# Fitting a helical minibinder to a Lysobacter lectin domain

How does a small helical protein grip a surface that is part greasy, part charged and part bare backbone? This site on a bulb-type lectin domain-containing protein from Lysobacter poses that problem. A loop displays tryptophan, proline and tyrosine, while the neighboring strands mix valines with arginines and offer backbone groups for hydrogen bonding.

The target sequence: MTLAAKHWMRIALFGLWWACMHSAFAQSASKQIAQGTQLWAGEEIYSNNGQYKLSMQHDGNLVFYRVADLRPLWASGTHAAGGHRASFEAYGILTVRDFNDGILWSNASGWPGYFHPGIHWYLTDTGYFVALYQGSAVVRVLGRDPDRR

The starting binder, a 79-residue minibinder: MTEEERKEKVKELMELWEKAGDDREAQKEIIKKLIDVIEETGNEKLKFQKKNLEYVLGNKDSSLKDAFFDVAYVLLDGL

Computed backbone of the complex, before any changes:
């Protein structure tokens, strides 16, 4: 093995290690919400550390909260329209729907976004409600804790 | 562009946004400046952010505020 080949192997291995660390960082700290998840009125999903939650409320609103003080960080605004269920669909589409499956709110409405089977929604331990492509590239930020560390 | 330069430029645009209030034309100009910040980074991972901003500039019904802050948070926090 030539000296140049050893040098290239070290560069390639470092680059792969670096990419793996960056790709895994957000996922290891983040609660991934599976495509096909339905969140019905009264149900909640928590971040892995329990400090943030997403609540599909009985009042019809889908709300991202900081748990410690119940500060709302983002809301769908569907409380007056009879929201009943949040649907985490394929391609990174998120909807809030009524009893008749009518869409009351969607992350896709009026916002073209990037939509792909590799997109999932996450609740991070650092106070984000985000959509990531392939676990790393940020596609959308719905909620953010302004006091996060 | 350094991380600190990027963050400072984004903070300046957020201050301009507050001064713009509901002035849609001022908001569009601020969004154009945010696109310039993205381009100055040279970061190809921000392609979704750039596309979203370009879309809302051309769509009368889009929320300029939602698009601006969505992208501003990515750049401000280094996401």
């Amino acid at each position: 093995m030539t000296l140049a080949a050893k040098h290239w192997m070290r560069i390639a291995l470092f680059g792969l290690w670096w990419a793996c660390m960056h790709s895994a960082f957000a996922q290891s700290a983040s609660k991934q919400i599976a495509q096909g998840t339905q969140l019905w009125a009264g149900e909640e999903i928590y971040s892995n550390n329990g400090q943030y939650k997403l609540s599909m409320q009985h009042d019809g609103n889908l709300v991202f909260y900081r748990v410690a003080d119940l500060r709302p960080l983002w809301a769908s605004g569907t409380h007056a329209a009879g929201g009943h269920r949040a649907s985490f669909e394929a391609y990174g589409i998120l909807t809030v729907r009524d009893f008749n499956d009518g869409i009351l709110w969607s992350n896709a409405s009026g916002w073209p976004g990037y939509f792909h089977p590799g997109i999932h929604w996450y609740l991070t331990d650092t106070g984000y409600f985000v959509a990531l492509y392939q676990g790393s590239a940020v596609v959308r930020v719905l909620g953010r804790d302004p006091d996060r560390r | 562009m350094t991380e600190e330069e990027r963050k400072e430029k984004v903070k300046e645009l957020m201050e301009l946004w507050e001064k713009a209030g509901d002035d849609r034309e001022a908001q569009k100009e601020i969004i154009k400046k945010l696109i310039d910040v993205i381009e100055e980074t040279g970061n190809e991972k921000l392609k979704f952010q750039k596309k979203n901003l370009e879309y809302v500039l051309g769509n009368k019904d889009s929320s300029l505020k939602d698009a601006f802050f969505d992208v501003a948070y990515v750049l401000l926090d280094g996401l």

All structures and binding changes here came from a computational model of the interface, and none was measured.

The binder's third and fourth helices faced the target's loop from S109 to Y114 and its strand residues from A137 to R144. Below, residues numbered above 100 belong to the target, and all edited positions belong to the binder. Each mutant was made from the best design so far, the incumbent, and compared with it.

## The loop and the strands

Relative to the starting design, S63→Y left the predicted association essentially unchanged. The serine, on helix 4, had no steady contact with the target. The tyrosine lay against G110 and W111 and hydrogen-bonded to the backbone of S109, but the binder's D70 lost its packing on W111. Gain and loss may have canceled, and the starting design remained the incumbent.

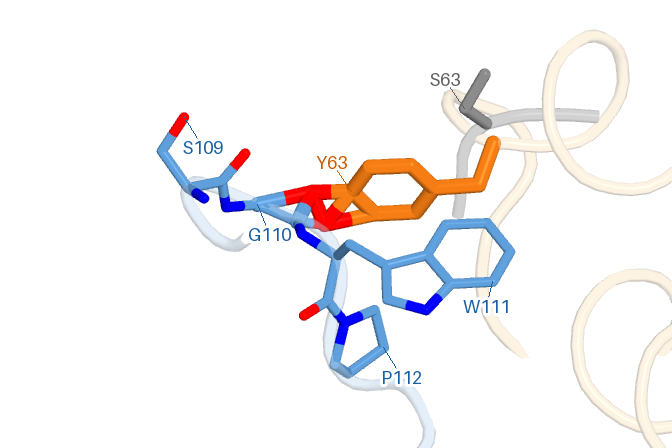
S63→Y beside the target's S109, G110, W111 and P112, with the old binder laid onto the new pose, the old side chain gray, the new one orange and target residues blue. Throughout, dashed lines are the polar contacts of just the one model drawn; the text counts only contacts that most of the models share.

Predicted affinity after F48→I/Y73→W stood above the incumbent's. On helix 3, F48 had rested against Y114 and Y133; isoleucine kept Y114 and exchanged Y133 for V139. On helix 4, Y73 had touched R144, and the broader tryptophan covered V141 as well, although the binder's V74 slipped off V138. An indole suits such a spot, since it can lie along an arginine while shielding a valine. Neither edit could be credited alone, and both were carried forward.

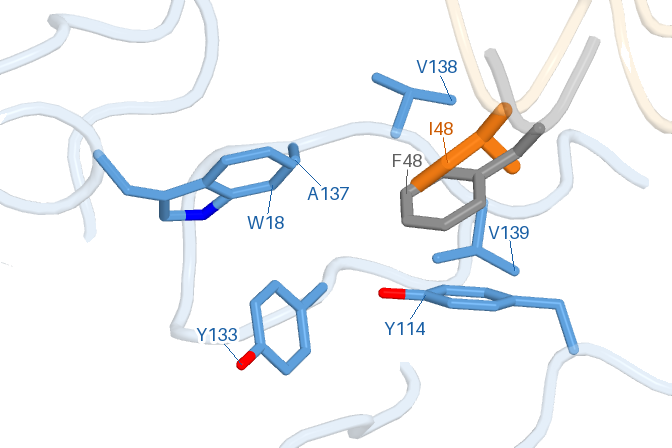
F48→I with the target's Y114, Y133, V138 and V139.

The model judged D70→S favorable for binding. The helix 4 aspartate had packed against W111 and R140 and hydrogen-bonded to the backbone of V141. Serine gave up R140 but kept the rest, and the binder's hydrogen bond to the G110 backbone passed from S62 to S63. The aspartate had formed no salt bridge, so it may have paid to shed water from its charge for little return. This mutant became the incumbent.

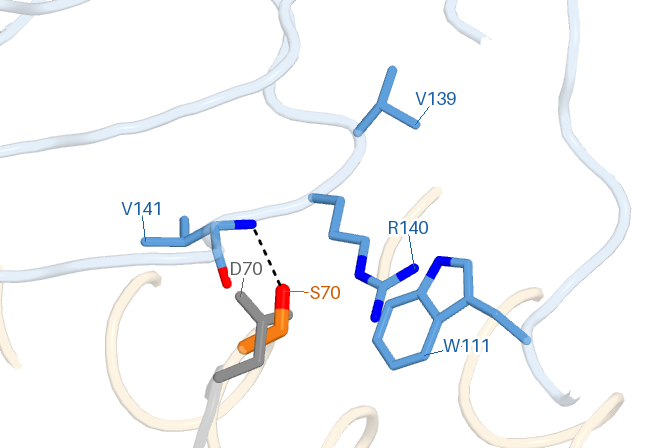
D70→S with the target's W111, V139, R140 and V141.

## Helix 1

V10→A was predicted to be detrimental to binding. Neither residue at this helix 1 position touched the target steadily. Elsewhere, the binder's I48 gained Y133 and Q49 settled against V138, while S70 lost W111. The smaller side chain may have altered the packing of the helices, but the contacts gave no clear explanation. Valine stayed.

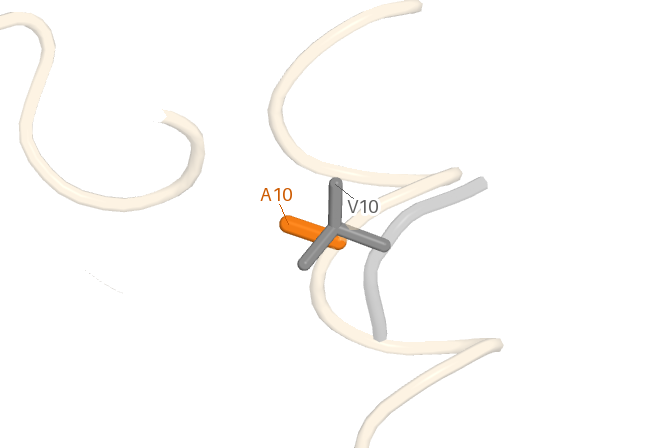
V10→A, with no target residue close enough to be drawn.

## Around the target's W111, P112 and R140

Y55→Q/N59→Y was predicted to enhance affinity. Y55, on helix 3, had covered W111 and P112, whereas glutamine touched only P112. In the binder loop that follows, N59 had made no steady contact, and its tyrosine replacement also reached P112. Aromatic rings sit well against proline, and position 59 may have offered a better approach than 55. The pair was adopted together.

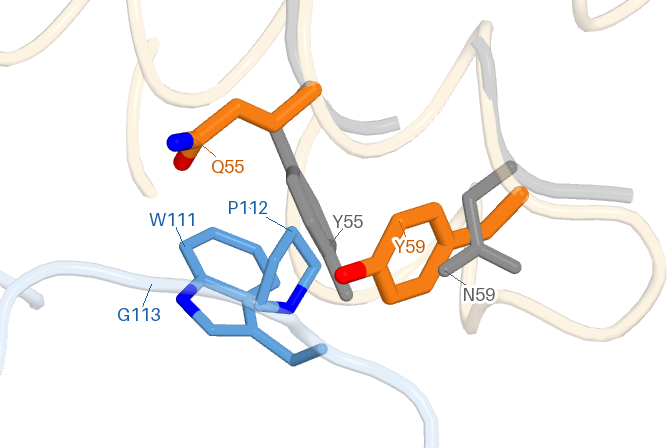
Y55→Q/N59→Y with the target's W111, P112 and G113.

Y59→W/A67→D weakened the modelled association. Tryptophan packed on P112 much as tyrosine had. On helix 4, A67 had nestled against W111; aspartate instead hydrogen-bonded to it and formed a salt bridge with R140. Meanwhile, the binder's N52 and S63 lost hydrogen bonds to the V139 and G110 backbones, and D66 left W111. The new salt bridge, even with added packing from V56 and S70, apparently did not cover the costs. Neither edit was kept.

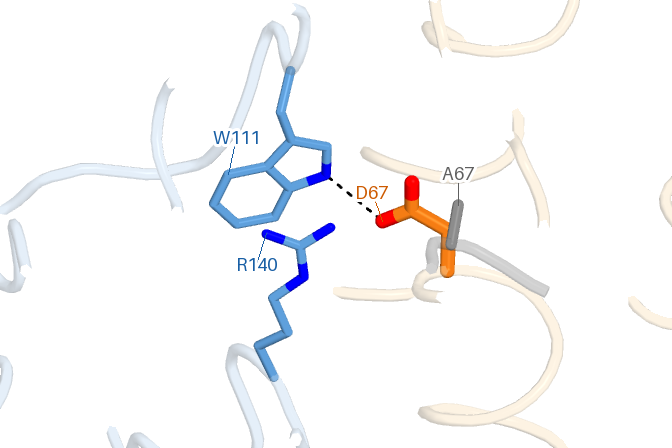
A67→D with the target's W111 and R140.

After K51→D/S63→Y/S70→E, computed affinity rose above the incumbent's. K51, on helix 3, had no steady target contact, while aspartate packed against Y114 and hydrogen-bonded to it. Y63 traded the serine's backbone hydrogen bond with G110 for packing on G110 and W111. E70 kept the serine's contacts, added packing on V141 and formed a salt bridge with R140, which its length plausibly allowed.

The binder's N52 also drew in against W111 and P112, while Q55 and Y59 left P112. S63→Y had been neutral in the earlier background, but its share here could not be separated from the others. All three edits entered the new incumbent.

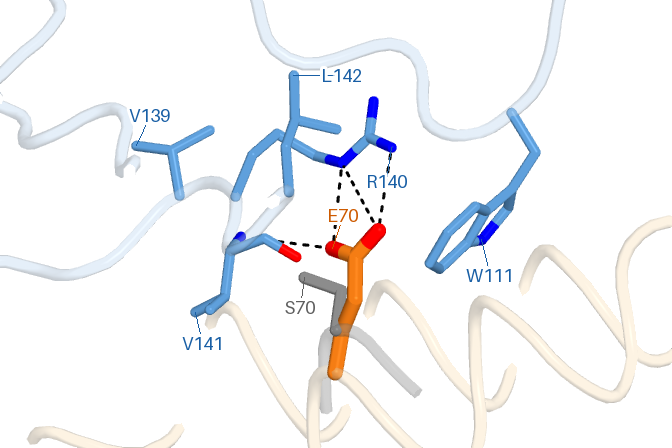
S70→E with the target's W111, V139, R140, V141 and L142.

## The strand from V138 to R144

Q49→A came out about neutral for predicted binding. The helix 3 glutamine had hydrogen-bonded to the backbone of V138, which alanine only grazed. The binder's K45 picked up a backbone hydrogen bond with V138 instead, and I48 and Q55 gained packing, while D51 lost Y114 and N52 lost its bond to W111. The glutamine's bond thus looked replaceable, but the incumbent stood.

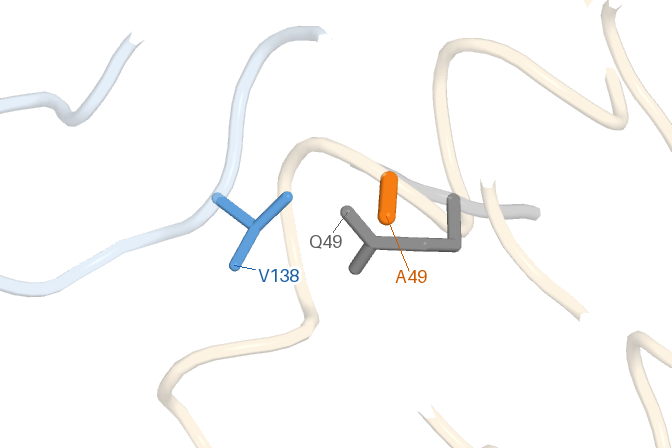
Q49→A beside the target's V138.

Q55→K/E70→D was predicted to reduce affinity sharply. Q55 had hydrogen-bonded to the backbone of G113, and E70 had tied together W111, R140 and V141. The model could not place the mutant with confidence, so its contacts were unknown. A shorter acid might fall short of R140, and lysine added positive charge near an arginine-rich site, but either explanation was conjecture. Both edits were dropped.

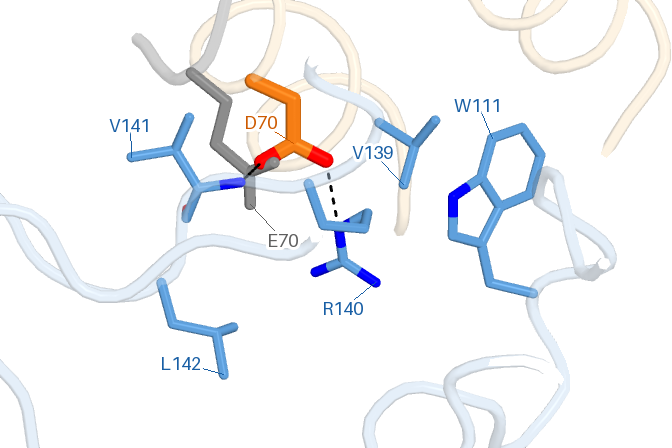
E70→D with the target's W111, V139, R140, V141 and L142.

The predicted effect of E70→S/W73→F was unfavorable. Serine held the hydrogen bond to the V141 backbone but lost the R140 salt bridge and the packing on W111 and V141. Phenylalanine touched V141 and R144, as tryptophan had. The binder's N52 and V56 also lost contacts with the target loop. The contacts pointed more toward position 70, though the smaller ring may have contributed. The incumbent held.

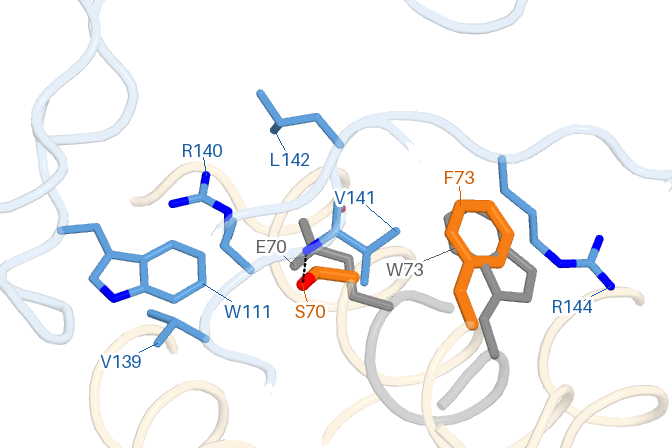
E70→S/W73→F with the target's W111, R140, V141 and R144.

## In and behind the W111 pocket

Applied to the incumbent, F69→Y was predicted to be detrimental. Neither ring at this helix 4 position made steady target contact. Yet the binder's N52 lost its backbone hydrogen bond to W111 and its packing on P112, and Q55 exchanged its G113 bond for contact with P112. The added hydroxyl may have disturbed the binder's own packing, shifting helix 3. Phenylalanine was retained.

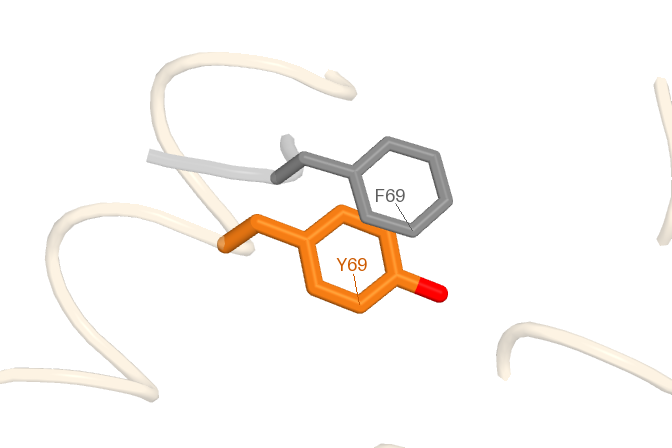
F69→Y, with no target residue near enough to be drawn.

V56→G lowered the predicted affinity. The helix 3 valine had pressed against W111, and glycine left no side chain to do so. The binder's N52 lost both its packing and its hydrogen bond with W111, while Q55 gained P112. Glycine also tends to loosen helices, so the edit may have cost both cover for the indole and local rigidity. It was rejected.

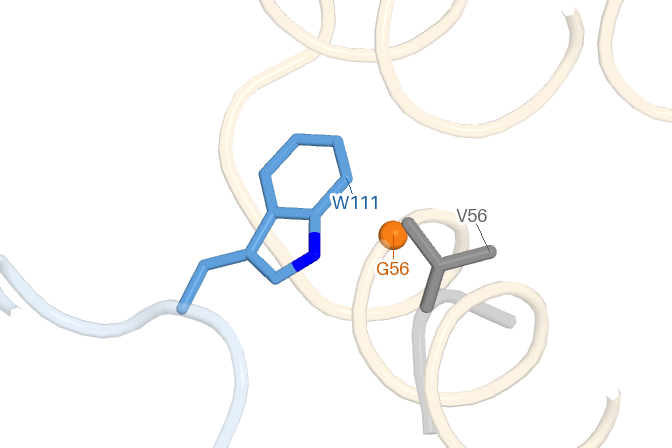
V56→G beside the target's W111.

## Helix 4 along the arginines

W73→E greatly weakened the predicted association. Tryptophan had spanned V141 and R144, and with glutamate no reliable bound arrangement emerged. An acid beside an arginine looks attractive on paper, but this lone edit suggested that the position needed a broad, largely nonpolar face more than an opposite charge. W73 stayed.

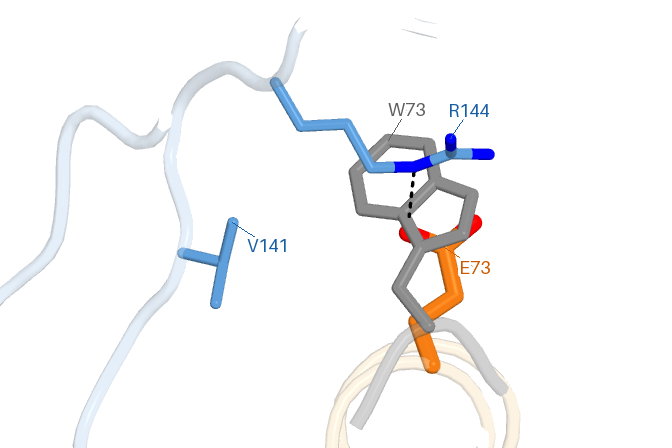
W73→E with the target's V141 and R144.

Predicted affinity after Q55→F/E70→D/W73→Y fell far below the incumbent's. The edits replaced the binder's partner for the G113 backbone, shortened the acid facing R140 and narrowed the ring over V141 and R144. With no trustworthy pose, the damage could not be divided among them, and none was kept.

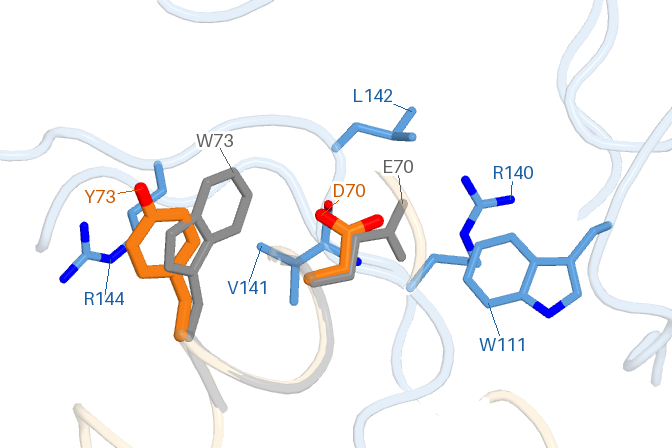
E70→D/W73→Y with the target's W111, R140, V141 and R144, the mutant laid onto the earlier design's pose.

The model found E3→S/E70→D strongly unfavorable and again gave no dependable complex. E3, on helix 1, had no steady target contact, which made the loss of E70's hold on W111, R140 and V141 the likelier cause. The mutant was discarded.

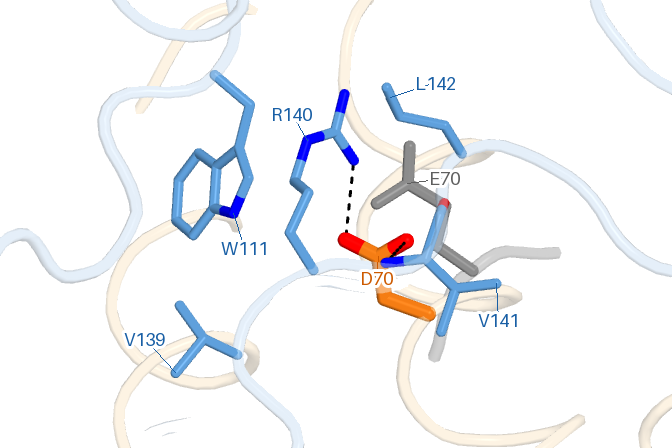
E70→D near the target's W111, R140 and V141.

E39→D/E70→D was predicted to be severely detrimental, with its placement equally uncertain. E39, on helix 2, had also made no steady target contact. The recurrence implicated aspartate at 70, although E70→D was never tested alone. The starting design had bound in the model with D70, so the severity probably depended on the edits acquired since. The incumbent was unchanged.

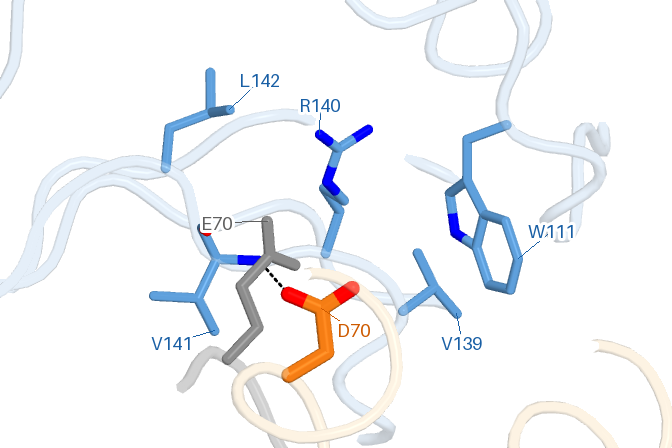
E70→D beside the target's W111, V139, R140, V141 and L142.

## Helix 3 and the loop from G110 to Y114

I48→Y/E70→S was predicted to reduce affinity. Tyrosine kept Y114 but lost the isoleucine's contact with V139, and serine retained only the hydrogen bond to the V141 backbone. The binder's N52 and Y63 also lost contacts with W111, despite new packing by Y59 on P112 and Y63 on S109. Both edits thinned the contact with the strand, so either could have been responsible. Neither was adopted.

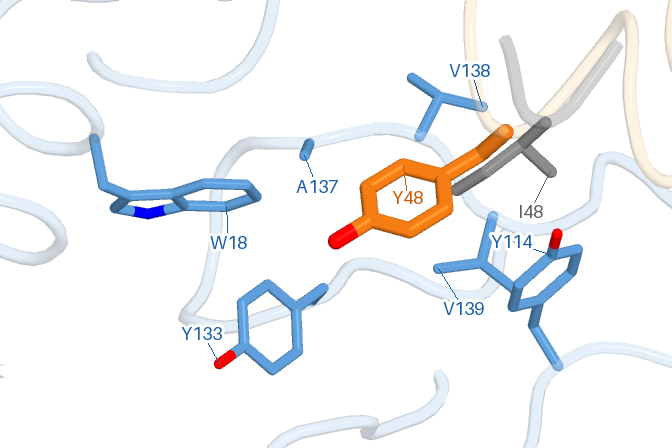
I48→Y with the target's Y114, Y133, V138 and V139.

Q55→Y/Y59→K weakened the computed association. Y55 packed on P112 in place of the glutamine's bond to G113. Y59 had by now come to cover G110 and W111, whereas lysine found no steady contact, and the binder's N52 lost its bonds to W111 and V139 and its packing on P112. As in the earlier exchange, the pairing with the ring at 59 fared better. The incumbent remained.

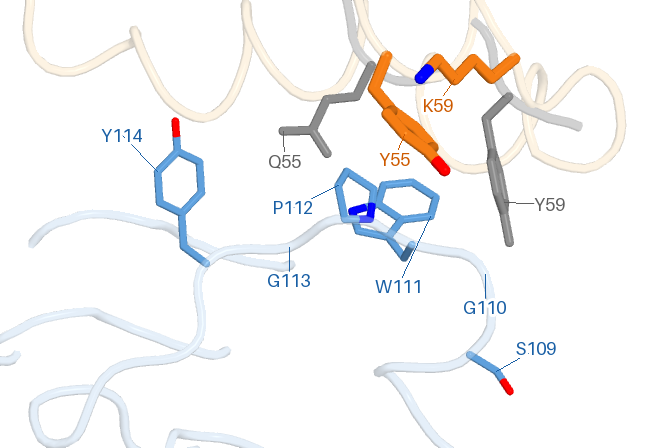
Q55→Y/Y59→K along the target loop from S109 to Y114.

## What this target wants from a binder

The best design carried F48→I/K51→D/Y55→Q/N59→Y/S63→Y/D70→E/Y73→W. It had a confidently modelled interface and was predicted to bind far better than the start.

Its sequence: MTEEERKEKVKELMELWEKAGDDREAQKEIIKKLIDVIEETGNEKLKIQKDNLEQVLGYKDSYLKDAFFEVAWVLLDGL

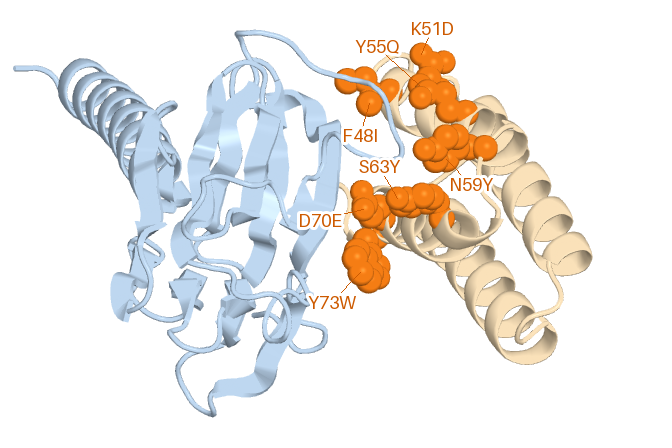
The whole final complex, with the target pale blue, the binder pale orange and side chains that differ from the start as orange spheres.

The predictions favor enclosing the target's W111 with compact side chains at binder positions 56 and 67 and tyrosines at 59 and 63. Around that pocket, they favor isoleucine at 48 against Y114 and V139, and polar residues at 51 and 55 for Y114 and the G113 backbone, though these arrived only in combinations. N52 linked the loop to the strand, and many weaker mutants disturbed it.

Along the strand, the predictions favor glutamate at 70, reaching both R140 and the V141 backbone, and a large aromatic at 73 over V141 and R144. The binder's D77 paired with R144 and R148 and joined L79 at Y128, but neither was edited. Q49 appeared dispensable.

They argue against shortening E70 in this design, putting an acid at 73 or glycine at 56, and assuming that any new salt bridge will help. Even V10 and F69, which made no steady target contact, were better left alone.